# Designing a minibinder for a STAS domain-containing protein

Target, a STAS domain-containing protein from a Vulcanimicrobiota bacterium: MKTKTTKVQIFASDLLDIERDEARIDAIVDRHTERVVVDIAELSILDVGRMRSLVALLRRSRAHGIEFSVRTSHDEVRRQLALTGLDRILEIDGDSAA

Starting minibinder: MKRPEDFTVDEWIEAFVEEYKKNKGPPLSPRVVEKLKEAQRAIFNGDDLDELDDFNDEEMDAFYYFLGFLLQYDPALRRLLDQ

The predicted pose of the binder on its target:
Amino acid sequence: MKTKTTKVQIFASDLLDIERDEARIDAIVDRHTERVVVDIAELSILDVGRMRSLVALLRRSRAHGIEFSVRTSHDEVRRQLALTGLDRILEIDGDSAA
Amino acid sequence: MKRPEDFTVDEWIEAFVEEYKKNKGPPLSPRVVEKLKEAQRAIFNGDDLDELDDFNDEEMDAFYYFLGFLLQYDPALRRLLDQ
């Protein structure tokens, strides 16, 4: 099957406590993964623990040349990504008006 | 005193270092402080996370603590996080 892009979609619960768990990160970002989408549209606020996990996954994806994007819907989460600068280096989906 | 959006990365890191000293005891070494500045400058410039490739576990912990500090510095975000 050509073009069958291996896409891994993970959600807010998947981000809990994984920032130093190499085995969990390896399970998400493996050698067959071409794209990771972190869907946190349900979150009205991104807690520090999930932010750390997000950064860990982003680092691993970049190290392997894997596409990485975050889906959000709440302005507060977008503001958190802007405050940390992460909006400068990753694709953020879910805001059609910009 | 500048508004949050007017801080440079270096000023953010310096504020974080002072808060860290108040709350954690042992100060961050000057080398760790400089690595944090370099990494965060690169992120804000859109140069991605490559500066973190050389961070050890202790240095990554410091970077993660800094991210937590940033999130709590904005009063609007802090109120939401305290709910």
């Amino acid at each position: 099957m050509k073009t069958k892009t291996t896409k891994v979609q993970i959600f807010a619960s998947d981000l809990l406590d994984i920032e130093r768990d190499e085995a969990r990160i390896d399970a998400i970002v493996d050698r067959h993964t071409e794209r990771v989408v972190v869907d946190i549209a349900e979150l009205s606020i991104l807690d520090v623990g999930r932010m750390r996990s997000l950064v860990a996954l982003l680092r691993r994806s970049r190290a392997h040349g894997i596409e990485f994007s975050v889906r959000t819907s709440h302005d507060e989460v977008r503001r958190q990504l802007a405050l940390t600068g992460l909006d400068r280096i990753l694709e953020i989906d879910g805001d059609s008006a910009a | 005193m500048k508004r949050p959006e007017d801080f440079t990365v270096d000023e953010w890191i310096e504020a974080f270092v002072e808060e860290y000293k108040k709350n954690k005891g042992p100060p961050l070494s000057p080398r760790v402080v400089e690595k944090l500045k370099e990494a965060q400058r690169a992120i804000f410039n859109g140069d991605d996370l490559d500066e973190l490739d050389d961070f050890n576990d202790e240095e990554m912990d410091a970077f993660y603590y800094f991210l937590g500090f940033l999130l709590q510095y904005d009063p609007a975000l802090r109120r939401l996080l305290d709910q």

All structures and outcomes here are model predictions, and none has been checked by experiment.

## L49M + A76N + L77I + L80V

The binder's loop residue L49 rests against the target's L58, R59 and I89. In binder helix 4, L77 meets target E76 and Q80, L80 meets I45, and A76 has no lasting contact.

This candidate is predicted to bind about as tightly as the starting design, which remains the current lead. M49 keeps the leucine's partners, while I77 and V80 lose theirs, suggesting that those helix 4 contacts contribute little.

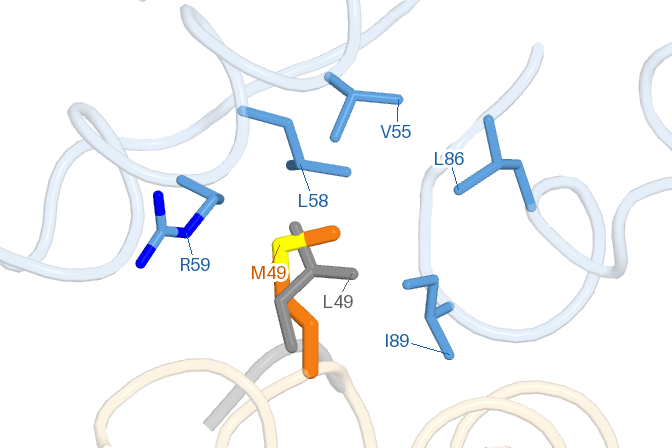
L49M beside target V55, L58, R59, L86 and I89, with the old side chain gray, the new one orange and target residues blue. Dashes in these pictures mark polar contacts in a single prediction; the text follows the consensus of the predictions, so the two can differ.

## Y64F + L70M

In helix 4, binder Y64 lies against target R52 and V55, and L70 against L83 and T84.

The pair is predicted to bind more tightly and becomes the current lead. F64 also reaches target V48, M70 retains T84, and binder D53 gains a salt bridge to R59. Removing the hydroxyl may suit the nonpolar valines, although either replacement could be responsible.

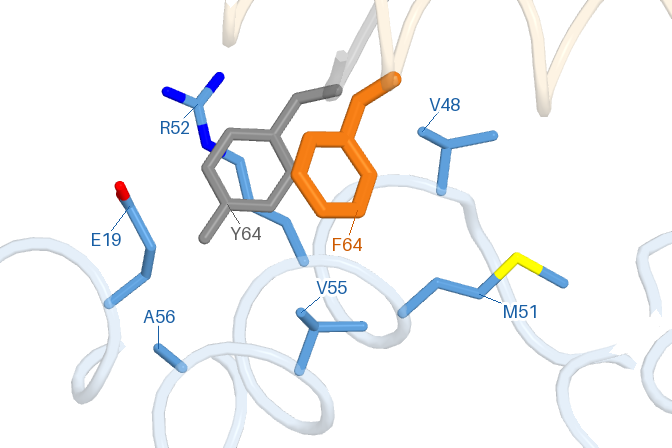
Y64F near target V48, M51, R52 and V55.

## Q40Y + D47A + L49E + L52A

Binder Q40 hydrogen-bonds to the backbone of target T84, and D47 grazes R62 and I89. L49 contacts R59 and I89, while L52 leans on R59 and forms a backbone hydrogen bond with it.

Binding is predicted to be much weaker, and no reliable complex emerges. Placing a charge on nonpolar surface, shortening a leucine and disturbing the glutamine's hydrogen bond could each contribute.

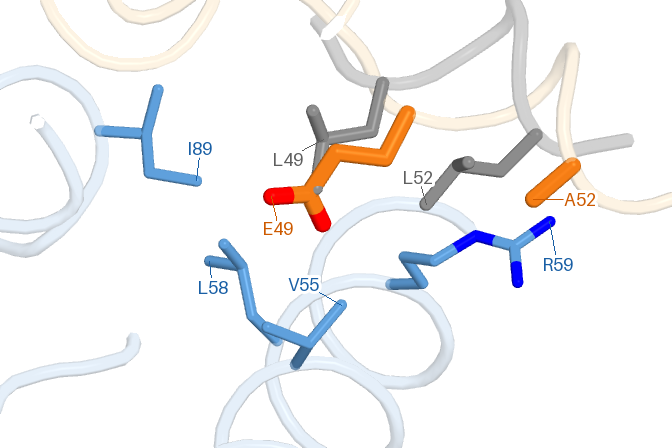
L49E and L52A overlaid on the lead's pose, near target V55, L58, R59 and I89.

## A42M + I43W + D48Y + D74Q

In helix 2, binder A42 brushes target I89 and I43 covers G85 and L86. Binder D48 and D74 form salt bridges with R62 and R79, respectively.

The candidate is predicted to bind far more weakly. W43 hydrogen-bonds to the target's T84 backbone, Y48 meets I89 and Q74 meets L83, but the binder shifts, losing both bridges and Q40's hydrogen bond. The larger side chains may not fit the original arrangement.

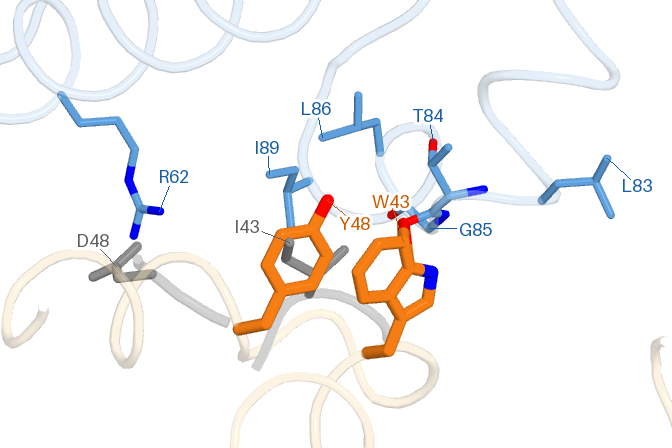
I43W and D48Y with target R62, T84, G85, L86 and I89.

## G46S + M70W

Binder G46 sits in a loop at the edge of target R88 and I89, and M70 touches T84.

Much weaker binding is predicted, with no dependable placement of the binder. Tryptophan may crowd T84, or the loop may need glycine's backbone freedom.

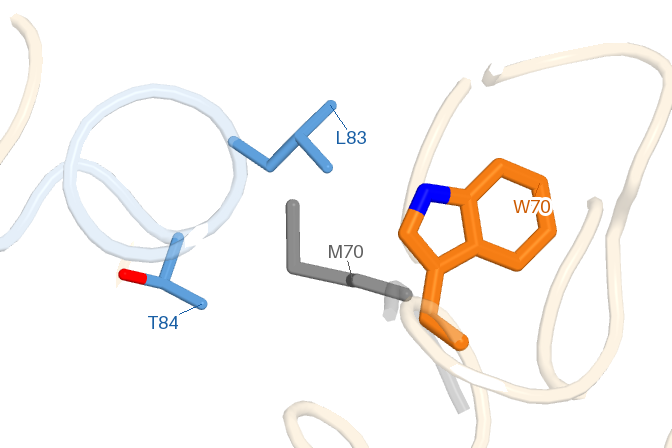
M70W beside target L83 and T84.

## I43S + L80V

Binder I43 lies over target G85 and L86, while L80 contacts I45 and E76.

This pair is predicted to bind much more weakly. The binder moves, S43 hydrogen-bonds to target D87 and the A82 backbone, and V80 loses contact. Since L80V was tolerated in an earlier combination, losing the nonpolar isoleucine is the likelier cause.

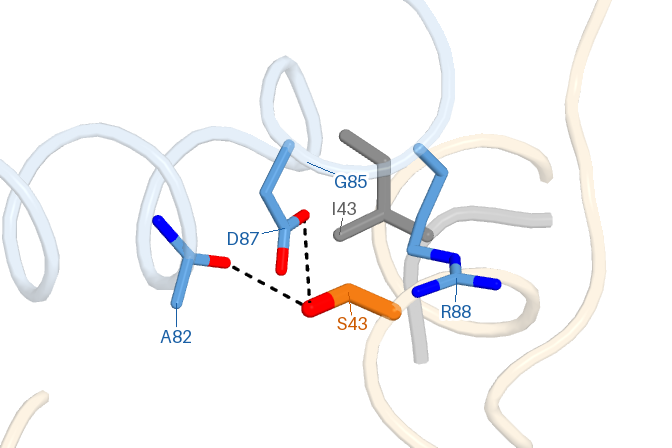
I43S near target A82, G85, D87 and R88, with the lead overlaid on the new pose.

## Q40N + D48N + L49A + M60P

Binder Q40 bonds to the target's T84 backbone, D48 pairs with R62, L49 touches R59 and I89, and M60 skims R52 and R59.

Predicted binding is far weaker, and the complex is too uncertain to interpret. Asparagine may fall short of T84, alanine removes nonpolar surface, and proline could distort helix 4.

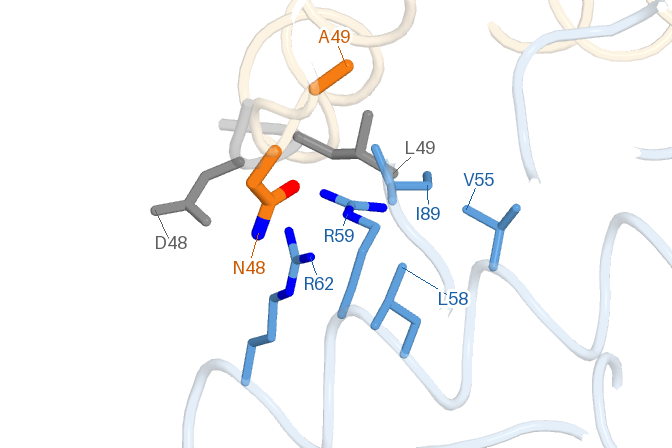
L49A and D48N overlaid on the lead's pose, near target L58, R59, R62 and I89.

## D48S + L71N

Binder D48 makes a salt bridge with target R62, and L71 sits against M51, Q80 and T84.

The candidate is predicted to bind more tightly and takes over as the current lead. S48 only grazes target I89, so the R62 bridge appears dispensable. N71 hydrogen-bonds to the side chain and backbone of Q80, while binder L67 gains M51 and L49 regains L58. The polar pairing or the adjusted packing may explain the gain.

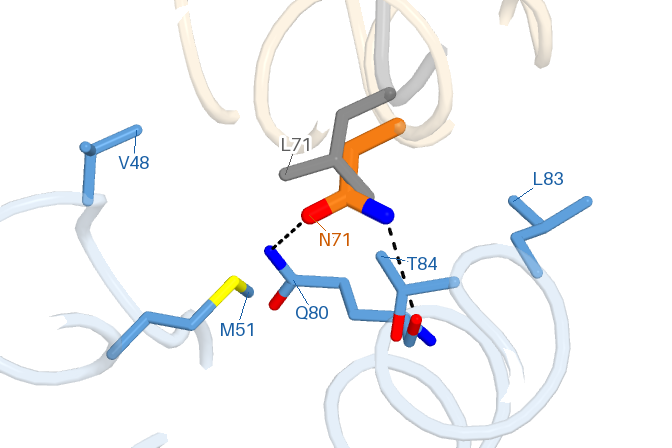
L71N among target V48, M51, Q80, L83 and T84.

## P4S + D57E + P75R + D82A

Binder P4 touches target L83, and D57 just reaches R52. Neither P75 nor D82 keeps contact with the target.

Tighter binding is predicted, making this the current lead. E57 forms a salt bridge with target R52, and R75 with E76. S4 makes only glancing contact, A82 stays clear, and N71 loses its bond to the Q80 backbone. The longer, complementary charged side chains plausibly help, though neither is tested alone.

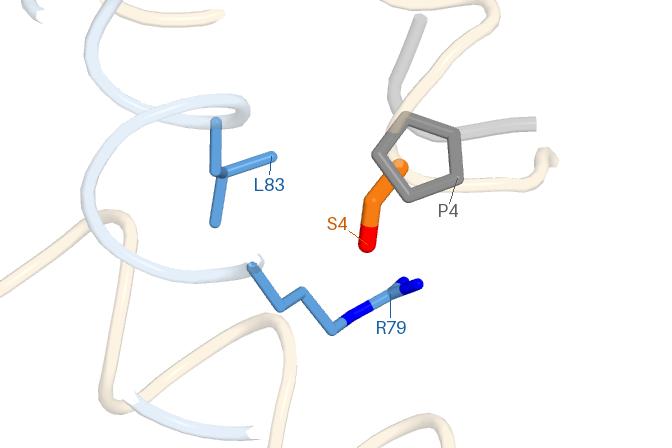
P4S beside target R79 and L83.

## M60Q + M70L

Binder M60 lightly touches target R52 and R59, and M70 now spans L83 and T84.

This candidate is predicted to bind more weakly. Q60 still brushes R52, and L70 keeps the methionine's partners, so the contacts offer no clear explanation.

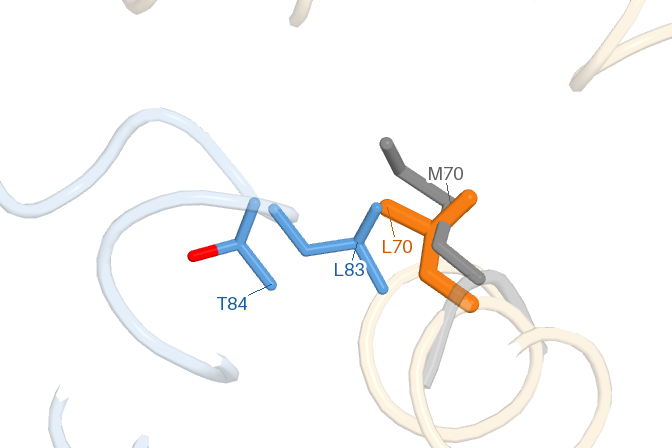
M70L next to target L83 and T84.

## L52E + E57Y + L67F + D74Y

Binder L52 leans on target R59, E57 pairs with R52, and L67 contacts M51 and T84. D74 bridges to R79 and touches L83, close to the like-charged E76.

The candidate is predicted to bind far more weakly and has no trustworthy docked structure. Removing acidic partners for the arginines while adding bulky rings may be too disruptive.

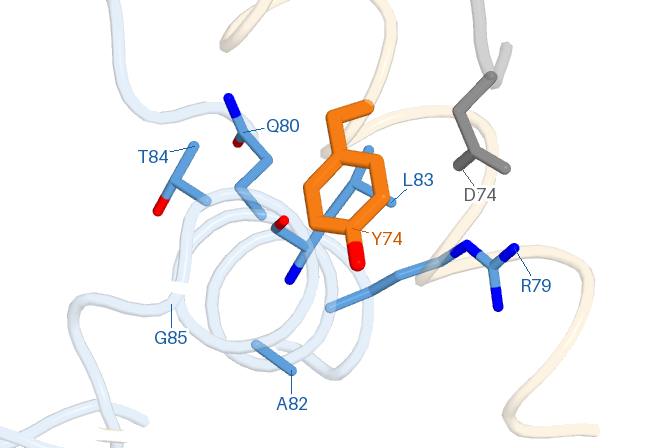
D74Y overlaid on the lead's pose, near target R79, Q80, L83 and T84.

## S4R + I43V + S48M + L49I

Binder S4 skims target R79 and L83, and S48 skims R62 and I89. I43 covers G85, L86 and I89, while L49 nestles among V55, L58, R59 and I89.

Binding is predicted to weaken greatly. R4 stays clear of the target, V43 loses I89, and I49 touches only R59 and R62. M48 reaches V55 and I89, but apparently cannot make up for the lost packing.

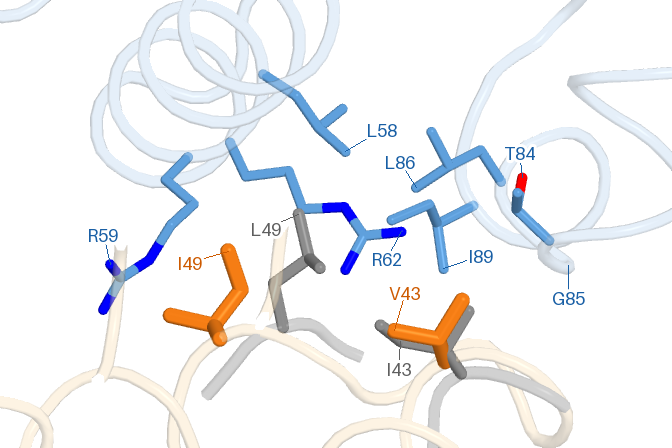
I43V and L49I with target L58, R59, R62, G85, L86 and I89.

## F7Y + D53N

Binder F7 has no persistent target contact, and D53 forms a salt bridge with target R59.

Predicted binding is essentially unchanged, and the current lead stays. Y7 remains off the interface, while N53 hydrogen-bonds to R59, suggesting that a neutral polar partner suffices there.

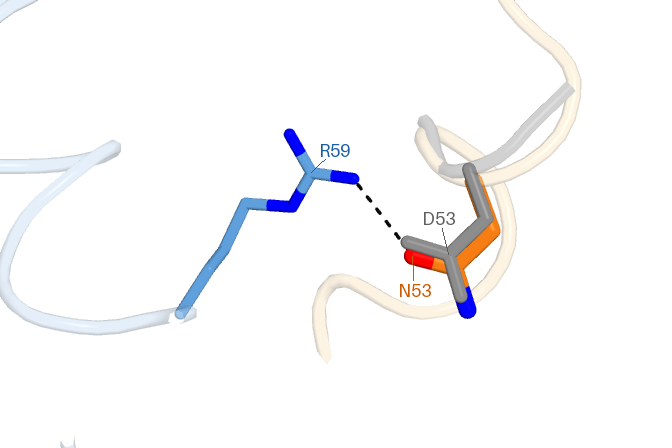
D53N beside target R59.

## G46M + L49W + D53Y + R78E

Binder G46 borders target R88 and I89, L49 fills the patch around V55 and L58, and D53 pairs with R59. R78 bridges to E76 and lies against R79 despite their shared charge.

The set is predicted to bind much more weakly, without a credible bound arrangement. Larger residues may crowd the loop, and E78 could repel target E76.

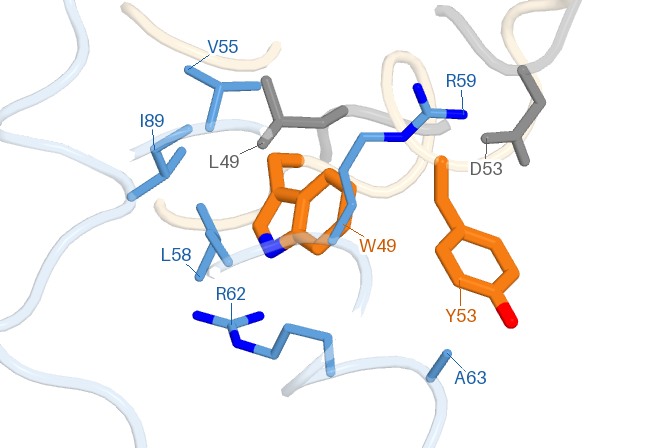
L49W and D53Y near target V55, L58, R59, R62 and I89.

## S4E + M60F + D61K + D74F

Binder S4 and M60 make only marginal contacts, whereas D61 and D74 form salt bridges with target R52 and R79.

Far weaker binding is predicted, and the binder's position is unresolved. Neither bridge can survive these replacements, and K61 would put a positive charge near R52.

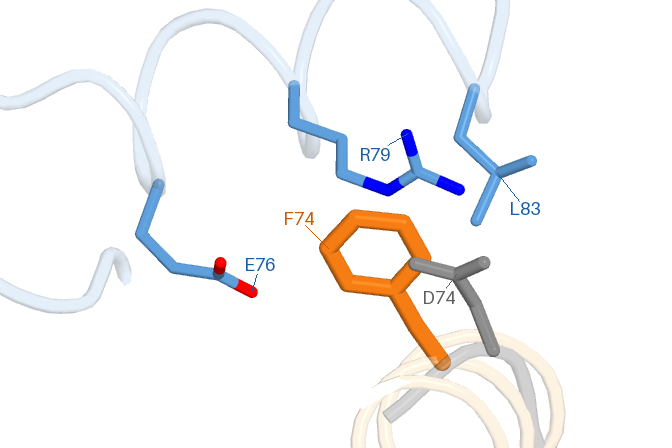
D74F overlaid on the lead's pose, beside target E76, R79 and L83.

## F44V + Y65E

Binder F44 rests on target T84 and G85, and its backbone hydrogen-bonds to R88. Y65 has no regular target partner.

The pair is predicted to bind about as tightly as the current lead, which is retained. V44 loses the ring's contacts but preserves the backbone bond, and E65 stays clear. The ring therefore seems optional.

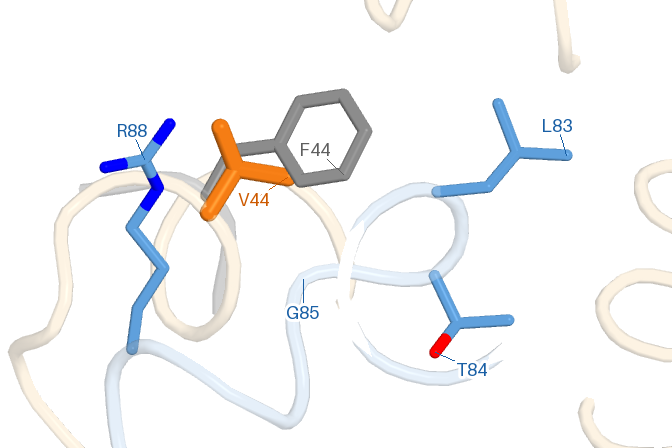
F44V with target L83, T84, G85 and R88.

## D47S + L49I + L52R + D61N

Binder D47 grazes target R62 and I89, L49 occupies the V55 and L58 patch, L52 contacts R59, and D61 pairs with R52.

This candidate is predicted to bind much more weakly, with no convincing complex. Removing acids and adding arginine beside an arginine-rich surface is a plausible cause, and I49 may also fit poorly.

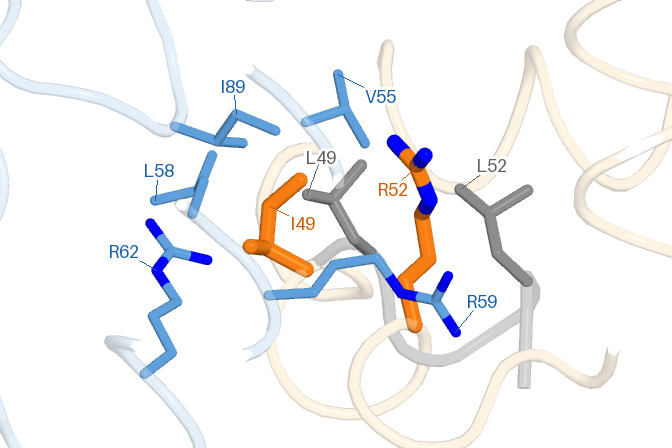
L49I and L52R overlaid on the lead's pose, near target V55, L58, R59, R62 and I89.

## L49I + F64V

Binder L49 touches target V55, L58, R59 and I89, and F64 touches R52 and V55.

Weaker binding is predicted. I49 trades target V55 for R62, and V64 trades it for V48 and M51. Binder I43 and L52 also lose contacts. Uncovering V55 may account for part of the decline.

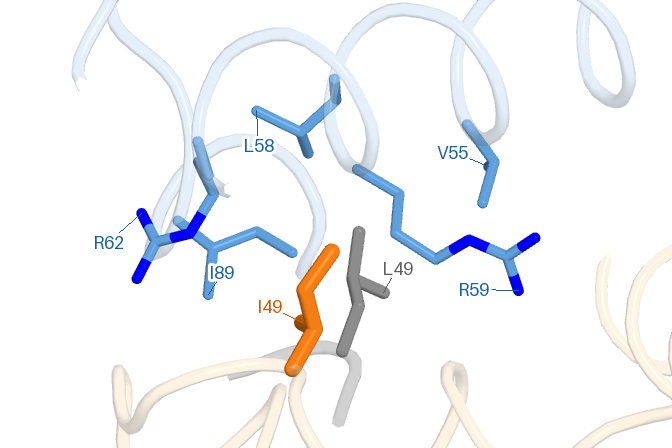
L49I among target V55, L58, R59, R62 and I89.

## What the predictions favor

The best design carries P4S + D48S + D57E + Y64F + M70 in place of L70 + L71N + P75R + D82A. It is predicted to bind much more tightly than the start, with a confidently modelled interface.

Final sequence: MKRSEDFTVDEWIEAFVEEYKKNKGPPLSPRVVEKLKEAQRAIFNGDSLDELDDFNEEEMDAFFYFLGFMNQYDRALRRLLAQ

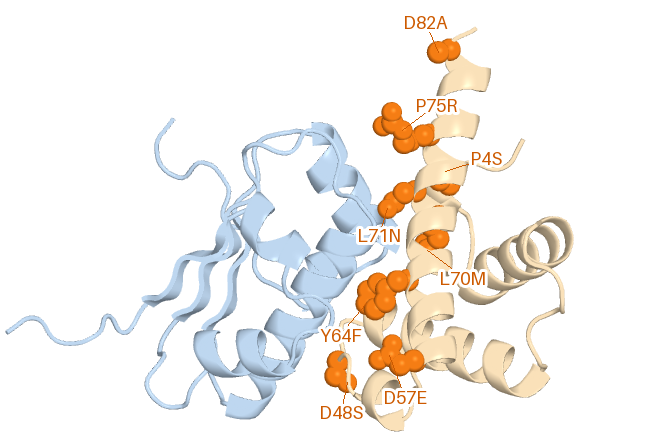
The final complex, with the target pale blue, the binder pale orange and side chains changed from the start as orange spheres.

The predictions favor well-fitted nonpolar side chains over the target's V55, L58, I89 and L83–L86 stretch. On the binder, that means isoleucine at 43, leucine or methionine at 49, phenylalanine at 64, leucine at 67 and methionine at 70. Q40 and the backbone at 44 supply hydrogen bonds, while N71 sits beside target Q80.

Around this core, the predictions favor complementary charge: binder E57 and D61 for target R52, D74 for R79, and R75 and R78 for E76. Target R59 takes binder L52 alongside aspartate or asparagine at 53, and R62 seems not to need an acidic partner.

Combinations that shrink or enlarge binder 43, put isoleucine, alanine, glutamate or tryptophan at 49, replace G46, or remove the acids facing R52 and R79 are all predicted to bind more weakly. They are best avoided, though no replacement was tested singly, so individual blame remains an inference.